Researcher: The target is an acyl carrier protein from Arthrobacter: MSVDAVRTELTPFLAEAADLAEDRIRPDSHLLEDLEMDSLSVLELTVFTEDTFGVSVEDEFKEAIGNPDLRKDMTVDWLARLIDERSNADAD

The starting binder is an antibody Fv: VH: EVQLVQSGAEVKKPGASVKVSCKASGYVSYFREMSWVRQAPGQRLEWMGYIDYMIDIEKYNEKFTGRVTITRDTSASTAYMELSSLRSEDTAVYYCARNFFFQAKGGVIIEYYWGQGTLVTVSS VL: DIQMTQSPSSLSASVGDRVTITCRASQDIRRRLNWYQQKPGKAPKLLLYYTDKLQSGVPSRFSGSGSGTDYTLTISSLQPEDFATYFCQQYRRRPLTFGGGTKVEIK

Modelled complex:
């Protein structure tokens, strides 16, 4: 699955969580600052990701949130790339 | 087992401040937050604000703008809520409440733990 | 702020009765709604989260439903320990807001 395909699957979930129209969810939208996700929303997104793509990203969220250098880059595109990379690494 | 133990009842005069403590034991370190909620006699519960320990942000109800400060002492496992410029309508039971969020089969599980409450009486 | 209107404010019921409590939000809360039980002199206890999900240790006679602005808590067969005050609470937007409560009394 490509990064663009992953982002397309994420968009409806993110739009609902952020209370935005889907066309307002952009690759450079920051999950915490632009979409205003908190710990609960992040965990809900982690569950959605596991259910939809079969990958666990909880540890990457915790690491990124705790590191200011990583935290600034937590965009929709960052997540889509992470999921794509983990999906390809776990392919059987 | 998680327990939240709050400081004892307080009687204050108008214009004073109160600082309520909430000590946690039985710690679990997943996605979590601490809220402060009050209940005046015969009234609904009223959310005052919270701290999100994971993302390290605090947010407050605008009703209390400038009067509420939520802080923590991580080394003592204690959170504090300070309410300044007290008025008689601030007479209430003040609760701390800790939420834990877990990923499990079938979604997100929420666990709530509440302190026993702290009565703050504001009178002349 | 999202206003939560709860009804009825009180009701009288007998053990075994089916009890229904409603909660209306002033705007769509996307099912982000909790239900609490509170007994006199005690802190609230979470019963349901996300409209219809049971908290651990809560009996299955408690159920929830709803979407958009209209939500319902149902107790299918009231038990003696269920006489309490019940509150809804939205968590869609800050500030978090609570309903006015419904006191369930023994008839």

Where does it sit?

Modeller: On an acidic surface, including E16, D19, D38, E44 and E50, that surrounds S39 and the hydrophobic L40, L43 and V47. Structures and outcomes here are all model predictions, so experiments might show different effects. H: and L: mark the heavy and light chains, each numbered sequentially, and target residues have no prefix. The parent sequence is the best design so far.

Researcher: The first trial pairs H:F101L with H:V108H in CDR-H3. The phenylalanine rests on L40, the valine on L43 and E44. What happens?

Modeller: The variant ranks lower, with no reliable pose. A polar histidine may suit L43 poorly, but either replacement could be responsible.

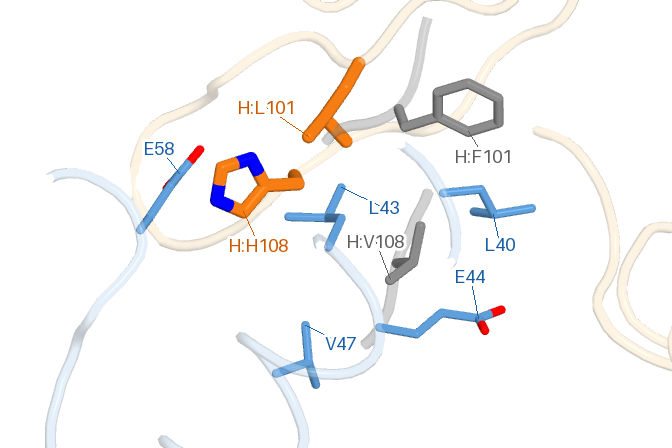
H:V108H and H:F101L overlaid on the parent's pose near L40, L43 and E44, with old side chains gray, new ones orange and target residues blue. Here and below, any dashes link polar atoms that lie close in one sampled model; the discussion ignores those that don't recur across predictions.

Researcher: What about H:D52L with L:R32S? The aspartate, near the like-charged D38, hydrogen-bonds to the side chain and backbone of S39. The arginine forms salt bridges with E16 and E44.

Modeller: The modelled interaction gets far weaker, and the pose is uncertain. Leucine cannot make those hydrogen bonds and serine has no charge, so both losses may matter.

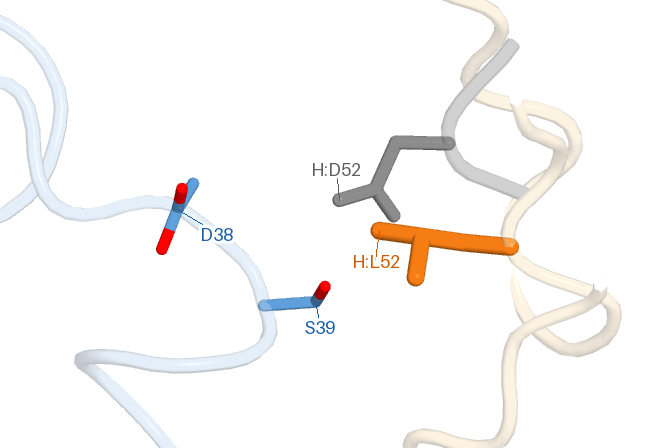
H:D52L beside D38 and S39.

Researcher: Now L:R32H changes that same arginine, alongside H:Q103H. The glutamine lies against V47 and hydrogen-bonds to E50.

Modeller: This ranks higher and becomes the parent sequence. H:H103 keeps the E50 bond and packs against L43, V47 and E50, while L:H32 trades the salt bridges for a hydrogen bond to E44. A ring that both packs and bonds plausibly suits this mixed surface, though the credit cannot be divided.

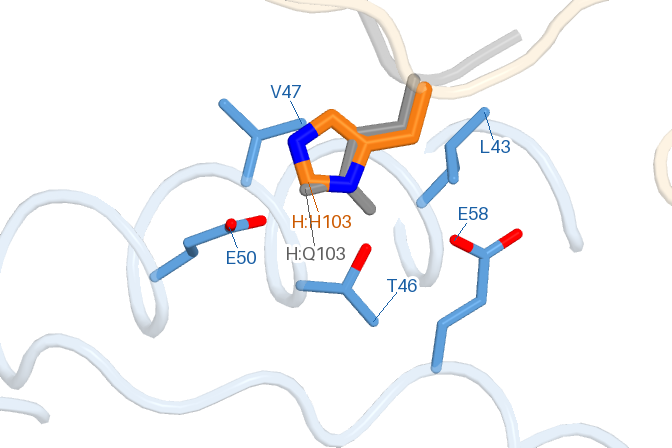
H:Q103H with L43, V47 and E50.

Researcher: And H:E33I alone? The glutamate started near D38, but has no persistent contact in this parent.

Modeller: The modelled interface improves, so the replacement is carried forward. Isoleucine packs against S39, and L:R94 gains a salt bridge and a backbone hydrogen bond with E36. Removing a negative charge facing an acidic loop probably helps, as may the added packing.

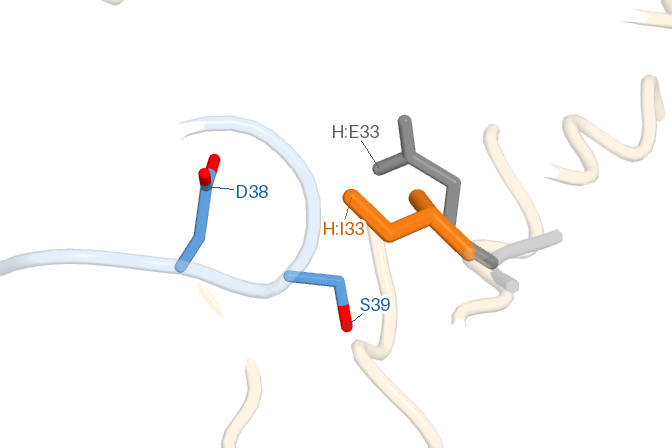
H:E33I near D38 and S39.

Researcher: Suppose H:I33M comes with H:D52E. Both old residues pack against S39, and the aspartate hydrogen-bonds to it.

Modeller: The pair is predicted to be very harmful. Methionine packs on D38 instead. Glutamate keeps the S39 bonds, but H:I55 loses its backbone bond to R71, and the light chain loses links to E16 and E36. The longer side chains may shift the whole binder.

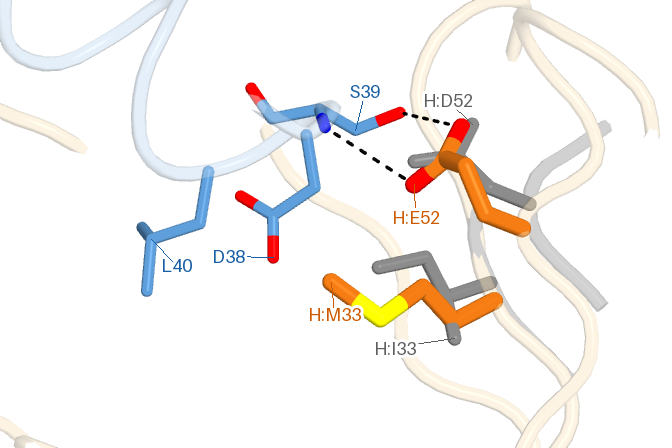
H:D52E and H:I33M with D38, S39 and L40.

Researcher: How does H:D52T fare with L:R30K? The aspartate holds S39, and the arginine now packs and forms a salt bridge with E16.

Modeller: It ranks far lower, without a dependable pose. Lysine preserves the positive charge, so I suspect the threonine, whose hydroxyl may not reproduce the carboxylate's bonds.

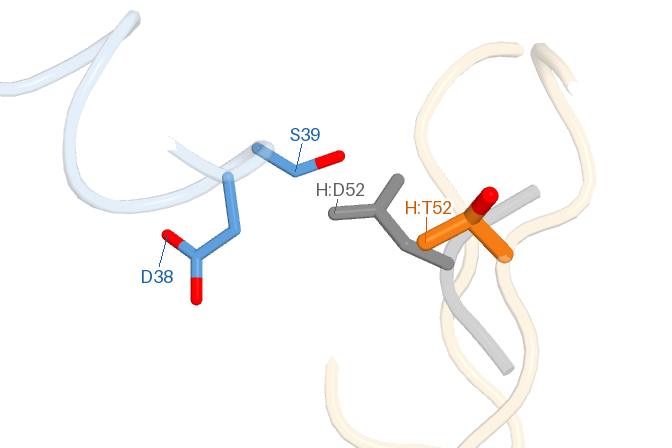
H:D52T overlaid on the parent's pose beside D38 and S39.

Researcher: Take H:Y50F with H:D52N. The tyrosine packs against D38 and hydrogen-bonds to it, next to the aspartate's bonds with S39.

Modeller: The modelled interface deteriorates sharply, and no trustworthy pose emerges. Phenylalanine lacks the hydroxyl that bonds to D38, and asparagine is a weaker acceptor than aspartate. Either could undermine the hold on this part of the target.

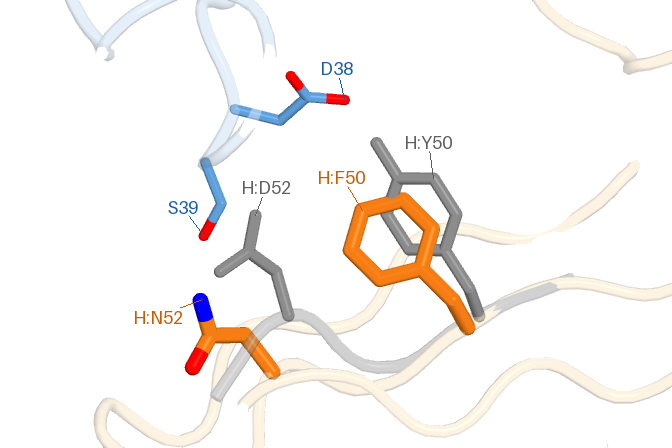
H:D52N and H:Y50F overlaid on the parent's pose near D38 and S39.

Researcher: What if H:D52E is paired with H:F102Y? The aspartate bonds to S39, while the phenylalanine only grazes L43.

Modeller: That gives a much weaker modelled interaction. Tyrosine still just grazes L43. Glutamate bonds to the S39 side chain but misses its backbone, and light-chain contacts with E16 and E44 are lost. Both glutamate variants fare badly, suggesting that length matters here as well as charge.

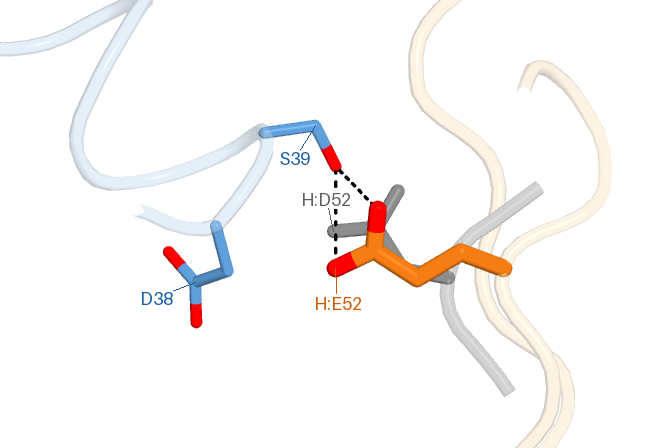
H:D52E next to D38 and S39.

Researcher: This trial is H:F101L by itself. The ring currently packs against S39 and L40.

Modeller: It is predicted to be harmless, but with no gain the parent sequence stays. Leucine covers the same residues, although H:M54 comes off S39. Hydrophobic bulk seems sufficient here. That points to H:V108H as the problem in the first trial, albeit in a different parent.

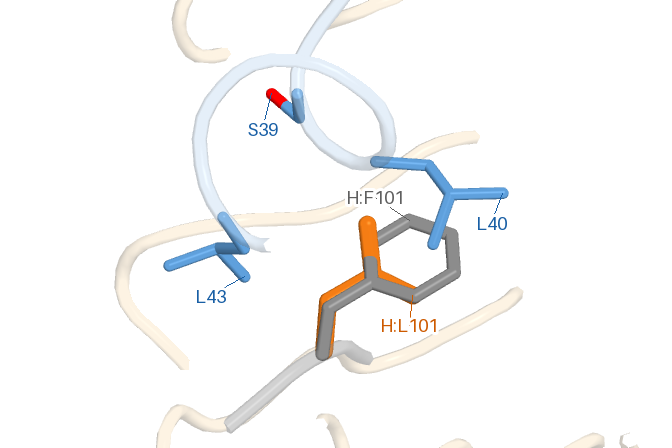
H:F101L with S39, L40 and L43.

Researcher: In CDR-H1, what do H:Y30M and H:R32N do? The tyrosine packs against K62 and bonds to its backbone, and the arginine brushes S39.

Modeller: Together they rank higher, and both enter the parent sequence. Methionine keeps the K62 packing without the hydrogen bond, and asparagine hardly touches S39. Elsewhere, H:H103 gains packing and a hydrogen bond with T46, while H:M54 leaves S39. The local contacts don't explain the gain, which may come from a small repositioning.

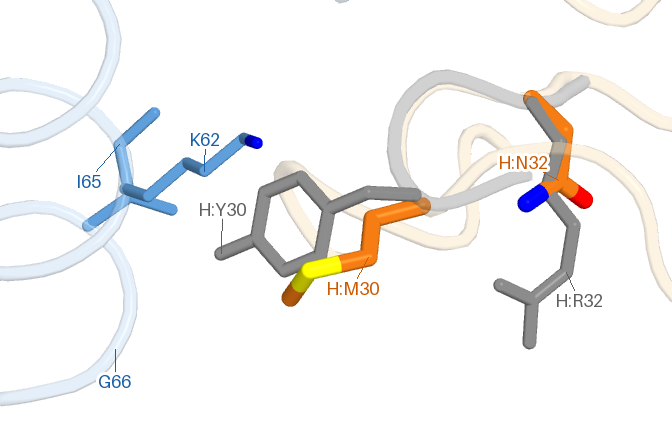
H:Y30M and H:R32N near K62, I65 and G66.

Researcher: Then comes H:H103V with H:G107Q. The histidine bonds to T46, E50 and E58 and packs on T46, V47 and E50. The glycine skims V47.

Modeller: The variant ranks about level and is not adopted. Valine packs against L43 and V47, glutamine remains marginal, and H:F31 loses contact with E58. Hydrophobic packing may compensate for the histidine's hydrogen bonds.

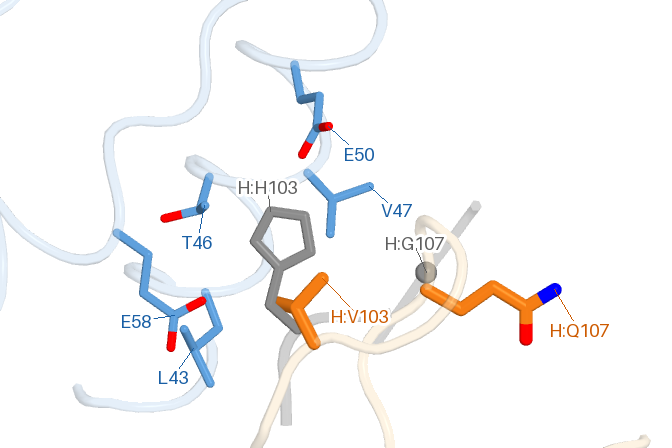
H:H103V and H:G107Q with L43, T46, V47 and E50.

Researcher: What does H:F101R do, replacing the ring on S39 and L40?

Modeller: The modelled interaction gets far weaker. Arginine packs against L43 instead, H:Y50 loses its packing on D38, and H:H103 lets go of T46. Although the target is acidic, this spot appears to need a nonpolar side chain, which fits the tolerance for leucine.

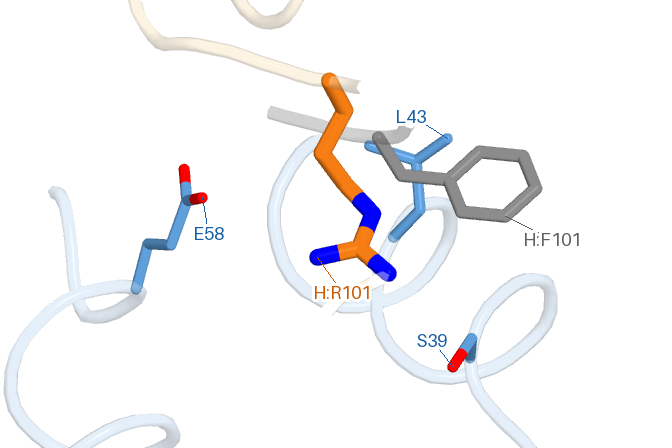
H:F101R near S39, L43 and E58, with the old binder overlaid on the new pose.

Researcher: Consider H:D52Y with H:G107F. The aspartate bonds to S39, and the glycine has only slight contact with V47.

Modeller: This ranks much lower, and its pose cannot be trusted. Tyrosine is probably too large for the aspartate's place, though phenylalanine could also crowd CDR-H3.

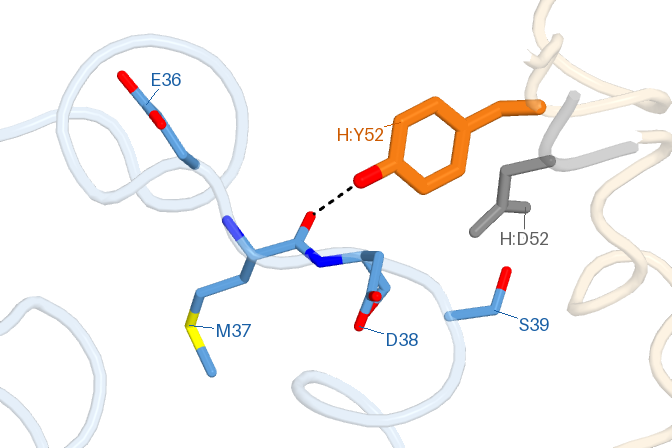
H:D52Y beside E36, M37, D38 and S39.

Researcher: How about H:F31A with H:F101L? H:F31 spans S39, V42, L43, E58 and K62, and H:F101 covers S39 and L40.

Modeller: The modelled interface deteriorates. Alanine scarcely reaches S39 and L43, while leucine keeps the phenylalanine's contacts. H:M54 picks up S39 and V42, apparently without making up the difference. Since H:F101L alone is neutral in an earlier parent, losing the broad H:F31 ring is the likely cause.

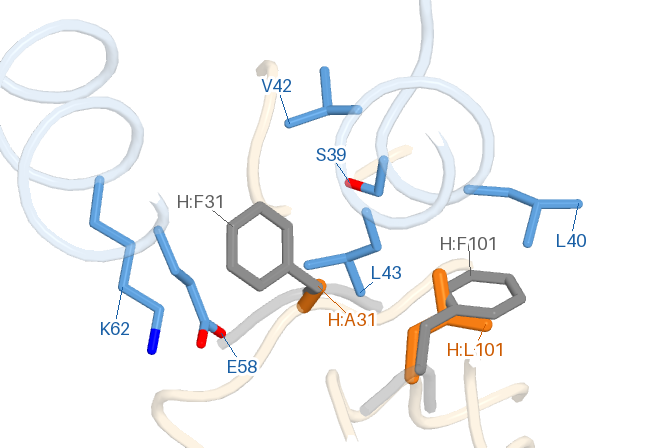
H:F31A and H:F101L with S39, L40, V42, L43, E58 and K62.

Researcher: Another trial joins H:I57L and L:R30S. The isoleucine lightly touches M37 and R71, and the arginine packs and pairs with E16.

Modeller: The modelled interaction is about unchanged, so the parent sequence stands. Leucine has no lasting contact. Serine hydrogen-bonds to E16, L:D28 comes near that like charge, and H:H103 loses its E58 bond. The salt bridge seems dispensable, perhaps because L:R92 and L:R93 also engage E16.

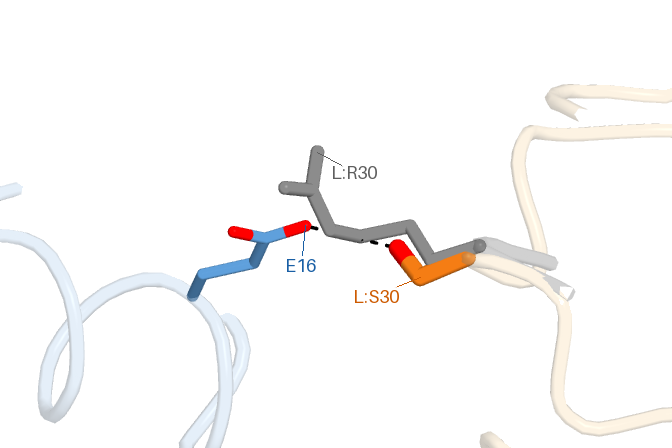
L:R30S next to E16.

Researcher: And H:H103V with L:L96Y? The histidine sits on T46, V47 and E50 and bonds to T46, E50 and E58. The leucine has no regular target contact.

Modeller: The pair is predicted to be harmless, without displacing the parent sequence. Valine packs against L43, T46 and V47, and tyrosine just reaches D38. H:F31 loses E58, and L:R94 loses its backbone bond to E36. Again, packing seems able to stand in for hydrogen bonds at H:103.

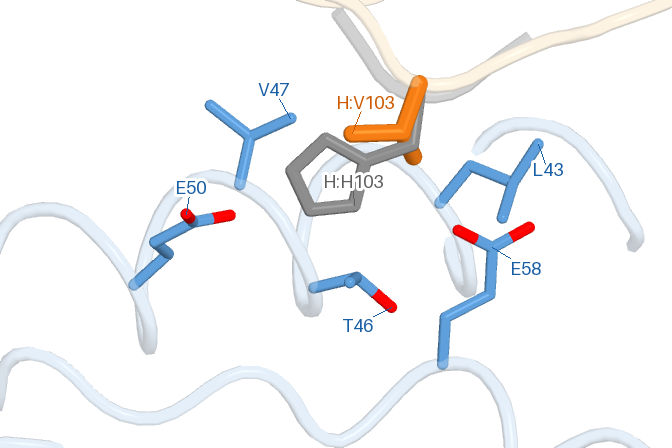
H:H103V with L43, T46, V47, E50 and E58.

Researcher: Which design is best overall?

Modeller: The one carrying H:Y30M, H:R32N, H:E33I, H:Q103H and L:R32H. It ranks far higher than the start, with a confidently predicted interface.

Its sequence is: VH: EVQLVQSGAEVKKPGASVKVSCKASGYVSMFNIMSWVRQAPGQRLEWMGYIDYMIDIEKYNEKFTGRVTITRDTSASTAYMELSSLRSEDTAVYYCARNFFFHAKGGVIIEYYWGQGTLVTVSS VL: DIQMTQSPSSLSASVGDRVTITCRASQDIRRHLNWYQQKPGKAPKLLLYYTDKLQSGVPSRFSGSGSGTDYTLTISSLQPEDFATYFCQQYRRRPLTFGGGTKVEIK

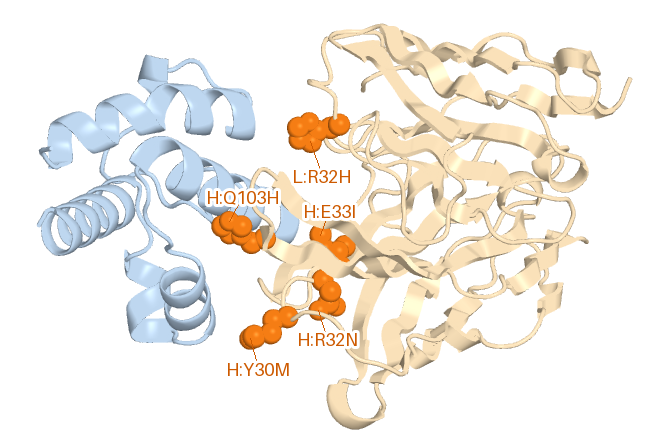
The final complex, with the target pale blue, the binder pale orange and side chains that differ from the start as orange spheres.

Researcher: What does this target want from a binder?

Modeller: The predictions favor aspartate at H:52, bonded to S39 despite the nearby D38. Every variant that changes it ranks far lower, although each carries a second replacement. Around it, they favor a broad ring at H:31, isoleucine over glutamate at H:33, and phenylalanine or leucine at H:101 against L40. H:Y50 on D38 and H:V108 on L43 look worth keeping, on less direct evidence.

H:103 accepts histidine or valine against the helix bearing V47. The light chain's CDR-L3 arginines meet E16, D19, E36 and D38, though no trial replaces them, while L:30 and L:32 can manage without arginine.

The predictions argue against arginine at H:101, shrinking H:F31, and a longer or uncharged side chain at H:52. Positive charge appears best placed against the acidic rim, leaving nonpolar side chains to cover the hydrophobic center.